# Side-chain substitutions in a minibinder for an ArsR family regulator

The target was a DNA-binding transcriptional regulator of the ArsR family from Xanthomonadales, possibly a single domain of it. Every structure and binding effect described here was computed, not measured.

Target sequence: MPSSHDMQRMGRHAEDAAGLLKALAHPARLLVMCRIMENEASVSDLQGLTGLSMSALSQHLAVLREAGLVGNRRVAQSILYSPLPGPAFGVMQALYDAYCAPAARSPRARRAR

The starting design, a helical minibinder of 84 residues: LTLMDFAAYGGSSFDNYRRYKEYAKQGKSEKEIYEILEKENEEILERFVKEKGASEEEAEKLAKEMKEQFKEEMKFLIAYHKMQ

Computed backbone of the complex, before any changes:
């Protein structure tokens, strides 16, 4: 079974994992992650997606950025957001499979309006 | 119609990664998986636009957008998979 060393390592990972989950624990931030995991997106694209004010969206992007989940780059007058490699994709995959997978998606997608 | 609508239909990066993992388990190379998923996504898009009654203009726009998105998506999925 796990050694004392393994239990210590698991404890540190649990704090990191909880931080990741806290960063994802908001509908707007989940939408942002889903969107940029399809392709990178401008702040304008994300504003259109979330329906948020620029100020509210900026706060959510800062949360994601500070958690290390997203990076950005400037292209001309735009800032483009993309996901950073890491465990968030696996978490989003599990959520997608549970709520948005093919068997669950068809009726829900039509009514998501 | 949008790429988010296509993603909800079956064209999401999460649908693609689920299949990527299955093909990788079968021993297929990254190049083989890229080609298989590319073809599958083209087929899914064809069914999507037909089922939704998309105009020729809408279908063409979506196909172009999907092609661009698929390339960047696969770069991400390949890198992500290597880290697993």

The binder sat on a mostly helical patch of the target. Its second helix lay against the target's Met37, Phe89, Met92, Gln93 and Tyr96. Its first helix met the target's Arg35 and Glu38, while its fourth ran past Asn39 and Phe89.

Each candidate carried one substitution in the template, meaning the best design up to that point. Substituted residues always belong to the binder.

1. The first candidate had aspartate in place of Lys52, a third-helix residue with no lasting contact with the target. Predicted binding went down, and the template was kept. The candidate could not be placed on the target with confidence. The contacts did not explain this, though aspartate is generally less comfortable in a helix than lysine.

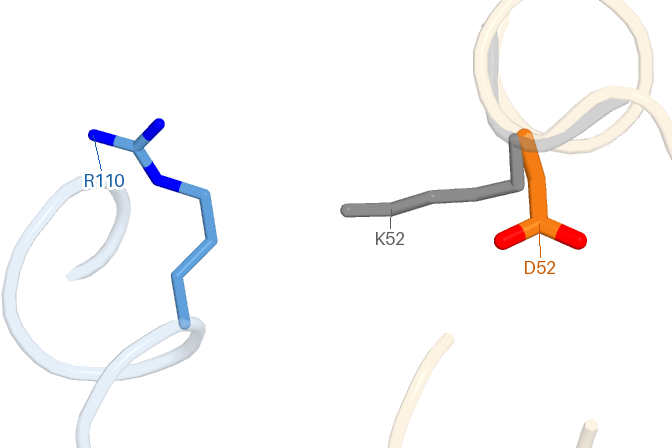
Aspartate in place of Lys52, overlaid on the template's pose with target Arg110; old side chains are gray, new ones orange and target residues blue. Here and below, any dashes link polar atoms that lie close in one sampled model; the text follows the consensus of the predictions, so the two can differ.

2. Next came histidine in place of Phe14, whose ring reached from the second helix to the target's Met37, Phe89, Met92, Gln93 and Tyr96. What happened to computed binding was that it fell. No reliable bound arrangement emerged, probably because a smaller, polar ring suited this largely hydrophobic pocket poorly.

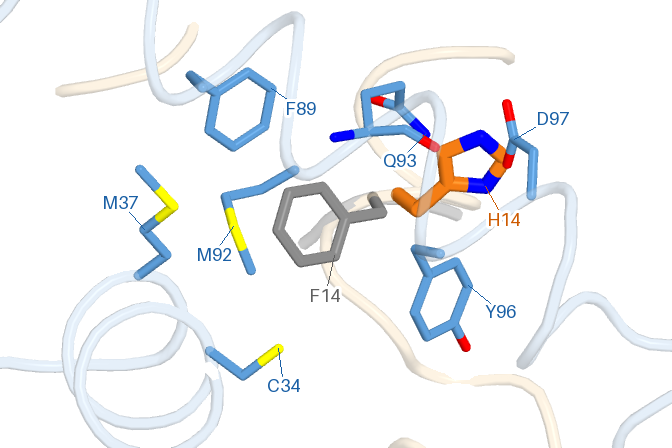
Histidine in place of Phe14, overlaid among target Met37, Phe89, Met92, Gln93 and Tyr96.

3. This candidate put glutamine in place of Tyr80, which rested on the target's Phe89 from the fourth helix and hydrogen-bonded to the backbone of Gly90. Under this substitution, predicted affinity moved downward. The binder's position became uncertain. Glutamine can form hydrogen bonds too, so the aromatic ring may have been the greater loss.

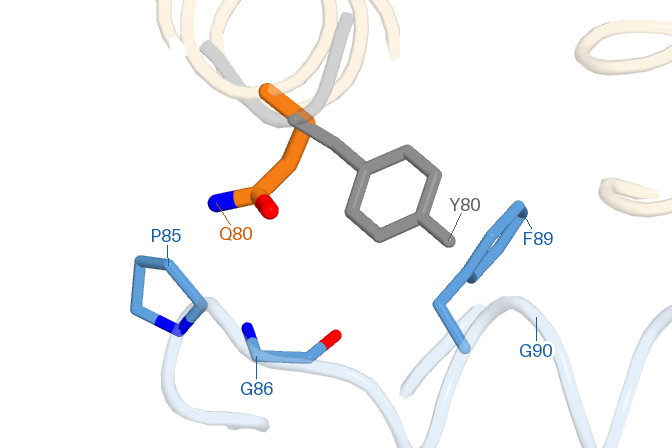
Glutamine in place of Tyr80, overlaid beside target Phe89 and Gly90.

4. Also in the fourth helix, asparagine went in place of Gln69, which lay against the target's Asn39. Swapping it in left a stronger predicted binder, and this became the template. Asn69 touched the same neighbor, so the contacts gave no clear reason. The shorter amide may simply have fitted the space better.

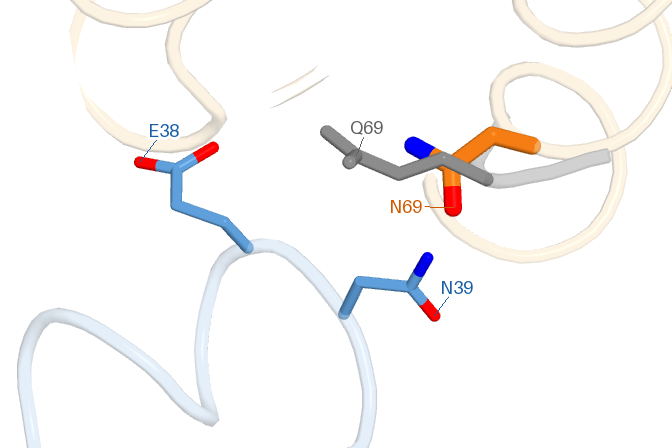
Asparagine in place of Gln69, with target Glu38 and Asn39.

5. In the loop between the first two helices, glutamine went in place of Gly10, which had no consistent target contact. In its presence, modelled binding appeared greatly diminished. No dependable complex was found. Glycine allows backbone angles that other residues resist, and the loop may have needed them.

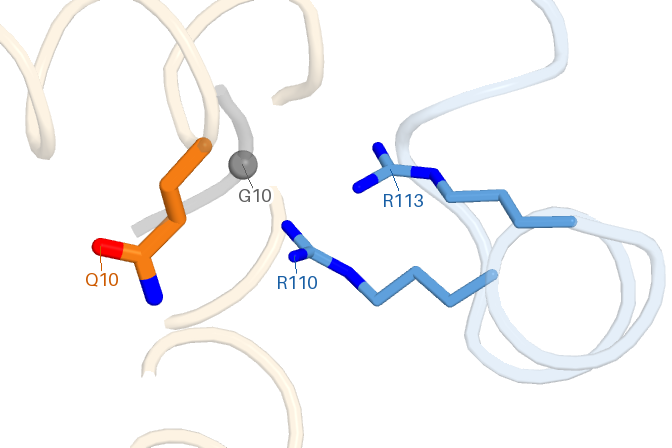
Glutamine in place of Gly10, overlaid with target Arg110 and Arg113.

6. The next candidate had leucine in place of Asp15, a second-helix residue that leaned on the target's Tyr96 and hydrogen-bonded to it. After the substitution, the binder showed a large loss in predicted affinity relative to the template. It had no convincing placement, plausibly because leucine's side chain could not supply that hydrogen bond.

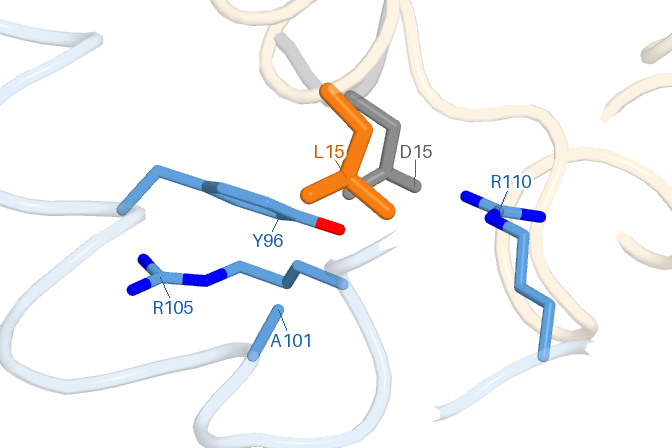
Leucine in place of Asp15, overlaid with target Tyr96, Ala101, Arg105 and Arg110.

7. Glutamate in place of Arg19 reversed the charge of a second-helix residue that touched the target's Pro107. Predicted binding stayed about where it was, and the template kept arginine. Glu19 formed a salt bridge with the target's Arg111 instead. Both partners lay near the end of the target's chain, outside the main site, where contacts may have counted for little.

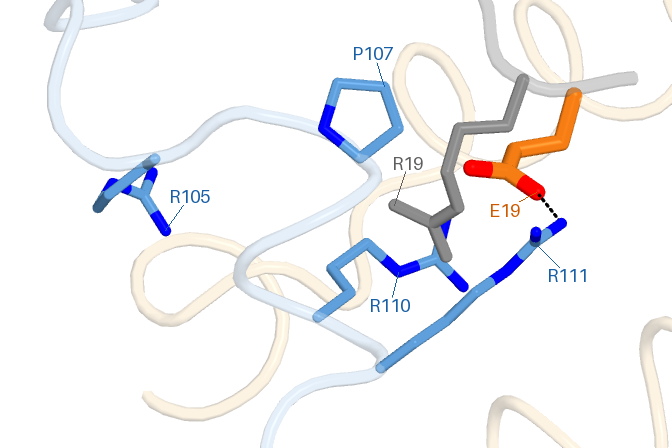
Glutamate in place of Arg19, with target Pro107 and Arg111.

8. Back in the loop, glutamate went in place of Gly11, which only grazed the target's Glu38. What happened to computed binding was that it dropped steeply. The model could not settle how the proteins met. Lost backbone freedom could have been responsible, as could an added negative charge near that target glutamate.

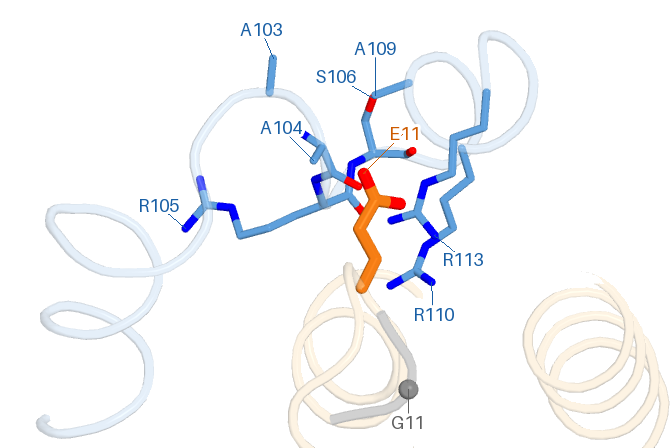
Glutamate in place of Gly11, overlaid with target Arg105, Arg110 and Arg113.

9. This candidate had aspartate in place of Asn69, the binder's contact with the target's Asn39. Under this substitution, expected affinity moved sharply downward, so asparagine stayed. No trustworthy bound structure resulted. The two side chains are almost the same shape, which pointed to charge, most likely repulsion from the target's nearby Glu38.

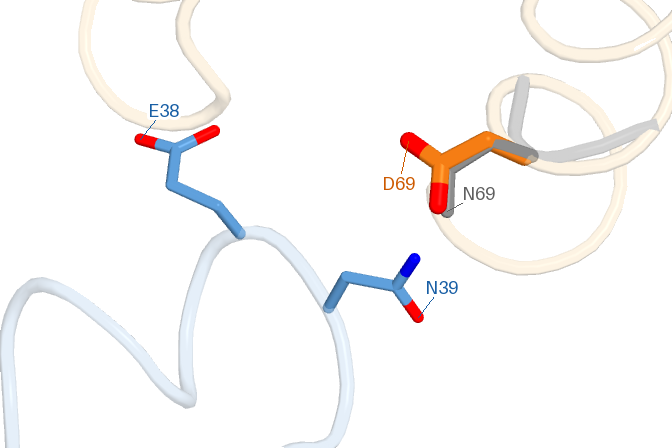
Aspartate in place of Asn69, overlaid beside target Glu38 and Asn39.

10. At the end of the first helix, leucine went in place of Tyr9, which lay against the target's Arg113. Swapping it in left a weaker predicted binder. Leu9 kept no regular contact with the target. A flat ring can stack against arginine, and the shorter, branched leucine probably could not reach as well.

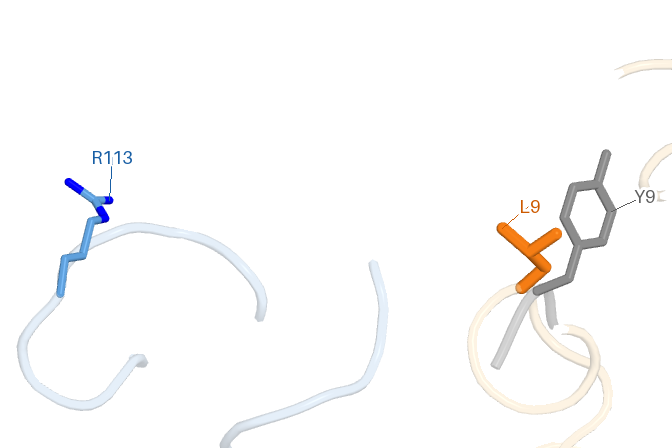
Leucine in place of Tyr9, with target Arg113.

11. Next was isoleucine in place of Ser13, at the start of the second helix. The serine touched the target's Phe89 and hydrogen-bonded to Glu38 and the backbone of Met37. With isoleucine present, modelled binding appeared greatly enhanced, and this candidate became the template. Ile13 gave up the side-chain hydrogen bonds, kept its backbone bond to the target's Glu38, and nestled against Met37, Glu38 and Phe89. The binder's Ser12 also switched its hydrogen bond from the target's Tyr96 to Glu38. Covering more hydrophobic surface likely outweighed the lost polar contacts.

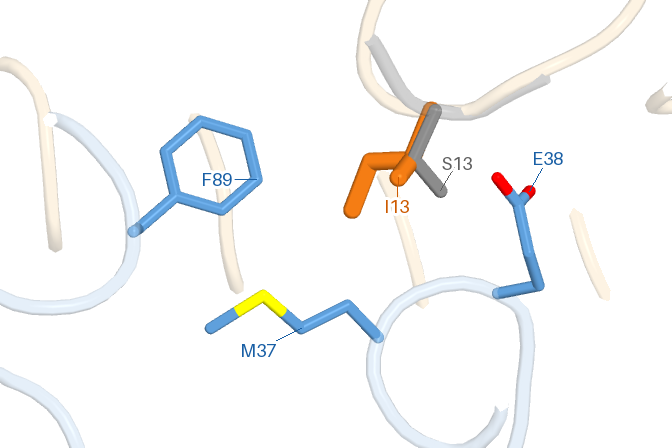
Isoleucine in place of Ser13, with target Met37, Glu38 and Phe89.

12. Aspartate then went in place of Ser12, the loop residue that now hydrogen-bonded to the target's Glu38 and rested on Tyr96. Afterward, the binder showed a large loss in computed affinity against the new template. Its placement was unresolved. Aspartate presumably replaced a hydrogen-bond donor with a charge that the target's glutamate repelled.

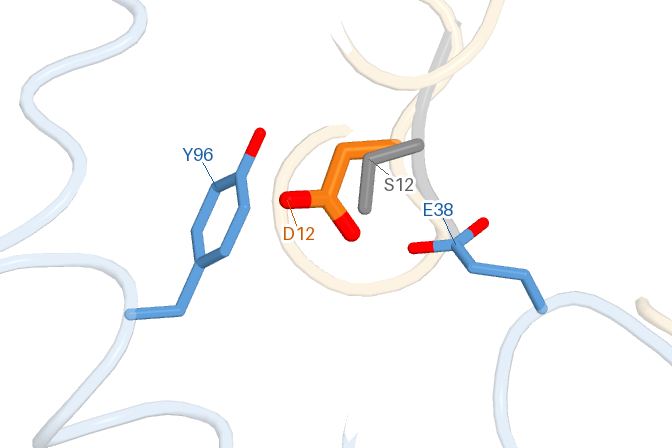
Aspartate in place of Ser12, overlaid beside target Glu38 and Tyr96.

13. This candidate put glutamate in place of Met4, which lay across the target's Arg35 and Glu38 from the first helix. Predicted binding went down. Glu4 still touched the target's Arg35 and gained a salt bridge to it, but lost contact with Glu38. The ion pair apparently did not repay the lost packing or the cost of bringing two acids close.

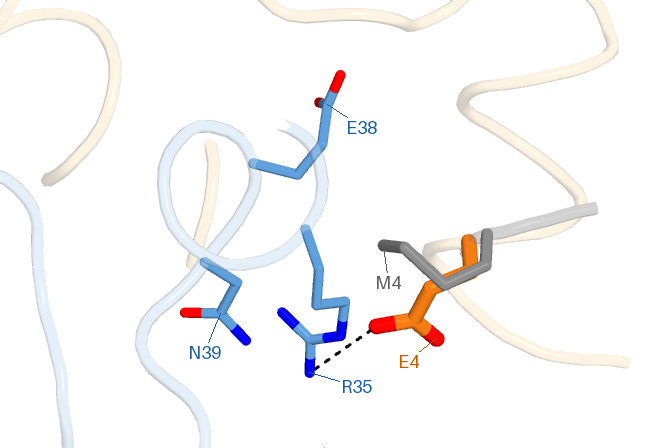
Glutamate in place of Met4, with target Arg35, Glu38 and Asn39.

14. In the fourth helix, isoleucine went in place of Leu77, one of the residues around the target's Phe89. What happened to modelled binding was that it declined. Ile77 made no persistent contact with the target. Isoleucine has the same atoms as leucine but branches closer to the backbone, which probably drew its bulk away from the ring.

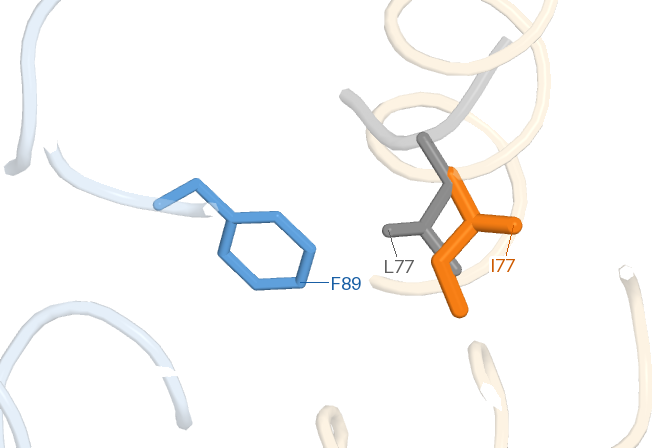
Isoleucine in place of Leu77, with target Phe89.

15. One position earlier, aspartate went in place of Phe76, which also pressed against the target's Phe89. Under this substitution, predicted affinity moved far downward. The binder could not be positioned reliably. A small, charged side chain prefers water and was probably a poor replacement for contact between two aromatic rings.

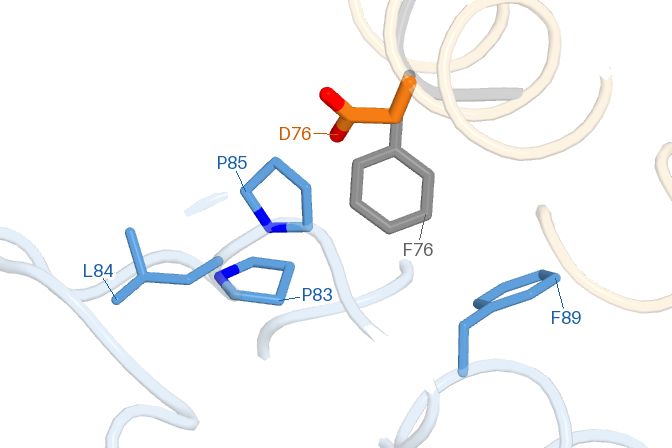
Aspartate in place of Phe76, overlaid with target Pro83, Leu84, Pro85 and Phe89.

16. The next candidate had valine in place of Phe14, in the pocket lined by the target's Met37, Phe89, Met92, Gln93 and Tyr96. Swapping it in left a much weaker predicted binder, with no well-defined bound position. Together with the histidine result, this suggested that the pocket needed a side chain both large and nonpolar.

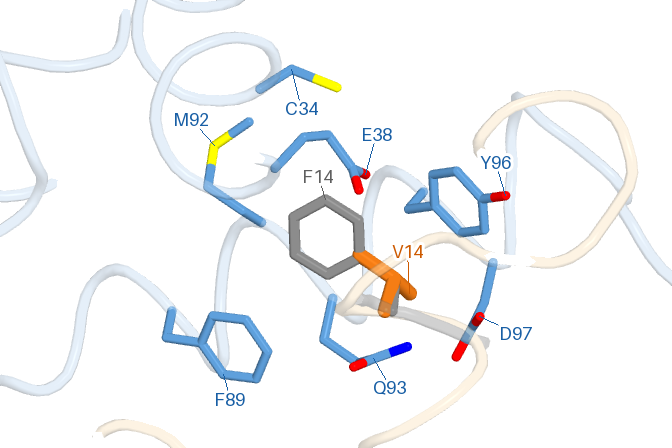
Valine in place of Phe14, overlaid among target Phe89, Met92, Gln93 and Tyr96.

17. Phenylalanine in place of Leu77 again changed that residue's contact with the target's Phe89. In its presence, computed binding appeared severely diminished. Phe77 only brushed the target's ring, while the binder's Phe76 picked up the target's Leu84 and Pro85, and the binder's Ala79 also met Pro85. The helix may have shifted to make room. As with isoleucine, hydrophobicity seemed insufficient without leucine's shape.

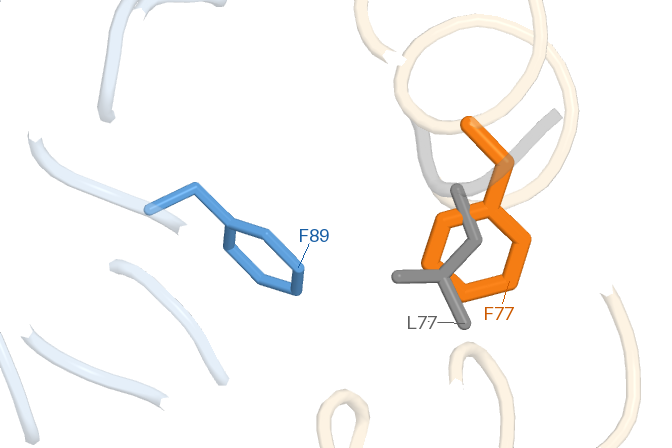
Phenylalanine in place of Leu77, with target Phe89.

18. This candidate had glutamine in place of Glu73, a fourth-helix residue whose negative charge sat near the target's Glu38. After the substitution, the binder showed a gain in predicted affinity and became the template. Gln73 hydrogen-bonded to both the side chain and the backbone of that glutamate. An amide of similar size likely turned repulsion into attraction.

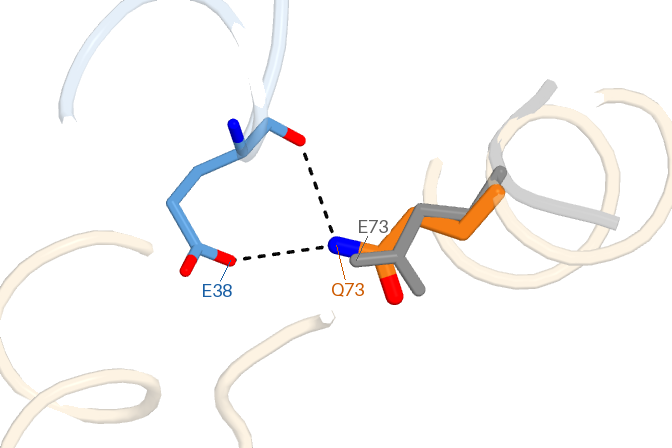
Glutamine in place of Glu73, with target Glu38.

19. In the second helix, leucine went in place of Tyr17, which lay on the target's Phe89 and Gln93. Predicted binding went down sharply, and tyrosine stayed. Leu17 kept both neighbors, while the binder's Phe76 gained contacts with the target's Pro83, Leu84 and Pro85. The contacts alone did not explain the loss, though the similar change in candidate 17 hinted at a less favorable seating.

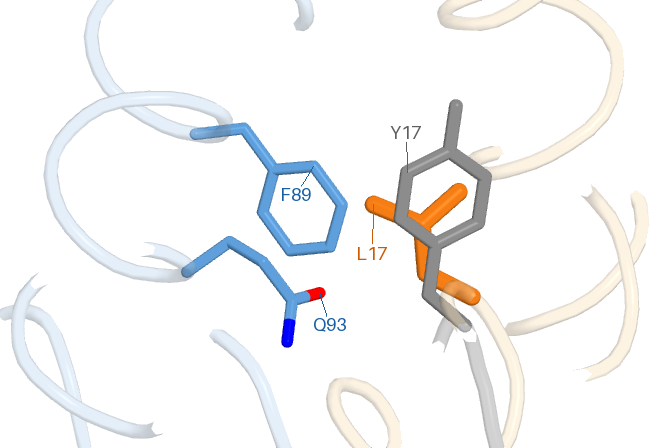
Leucine in place of Tyr17, with target Phe89 and Gln93.

The best design overall was candidate 18, with isoleucine in place of Ser13, asparagine in place of Gln69 and glutamine in place of Glu73. Its predicted binding was far better than that of the starting design, and its interface was modelled with confidence. In that complex, the binder's Asn69 hydrogen-bonded to the backbone of the target's Glu38.

Its sequence: LTLMDFAAYGGSIFDNYRRYKEYAKQGKSEKEIYEILEKENEEILERFVKEKGASEEEAEKLAKEMKENFKEQMKFLIAYHKMQ

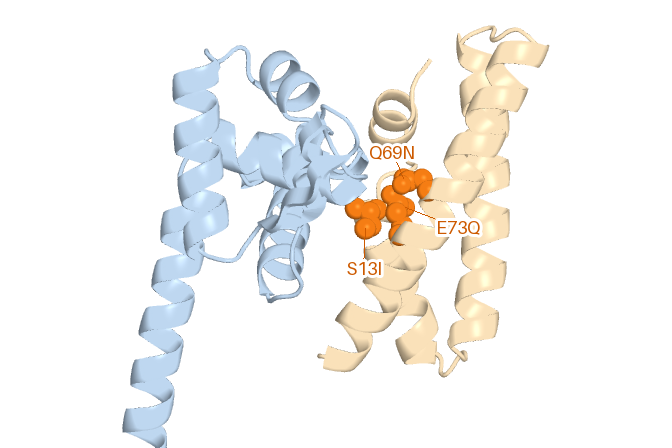
The whole final complex, with the target pale blue, the binder pale orange and the side chains that differ from the start as orange spheres.

Against this target, the predictions favored a closely fitted hydrophobic surface around the target's Met37 and Phe89. On the binder, that meant a large, nonpolar ring at position 14, isoleucine at 13, aromatic side chains at 17, 76 and 80, and leucine at 77. Smaller or more polar replacements for the rings all lowered predicted binding, as did both changes of shape at 77.

Around the target's Glu38, the predictions favored neutral hydrogen-bond donors, namely the binder's Ser12, Asn69 and Gln73, with Met4 providing packing. Acidic side chains were best avoided at these positions, even where one gained a salt bridge. The predictions also favored keeping the binder's Asp15 as a partner for the target's Tyr96, along with tyrosine at binder position 9 and the loop glycines at 10 and 11.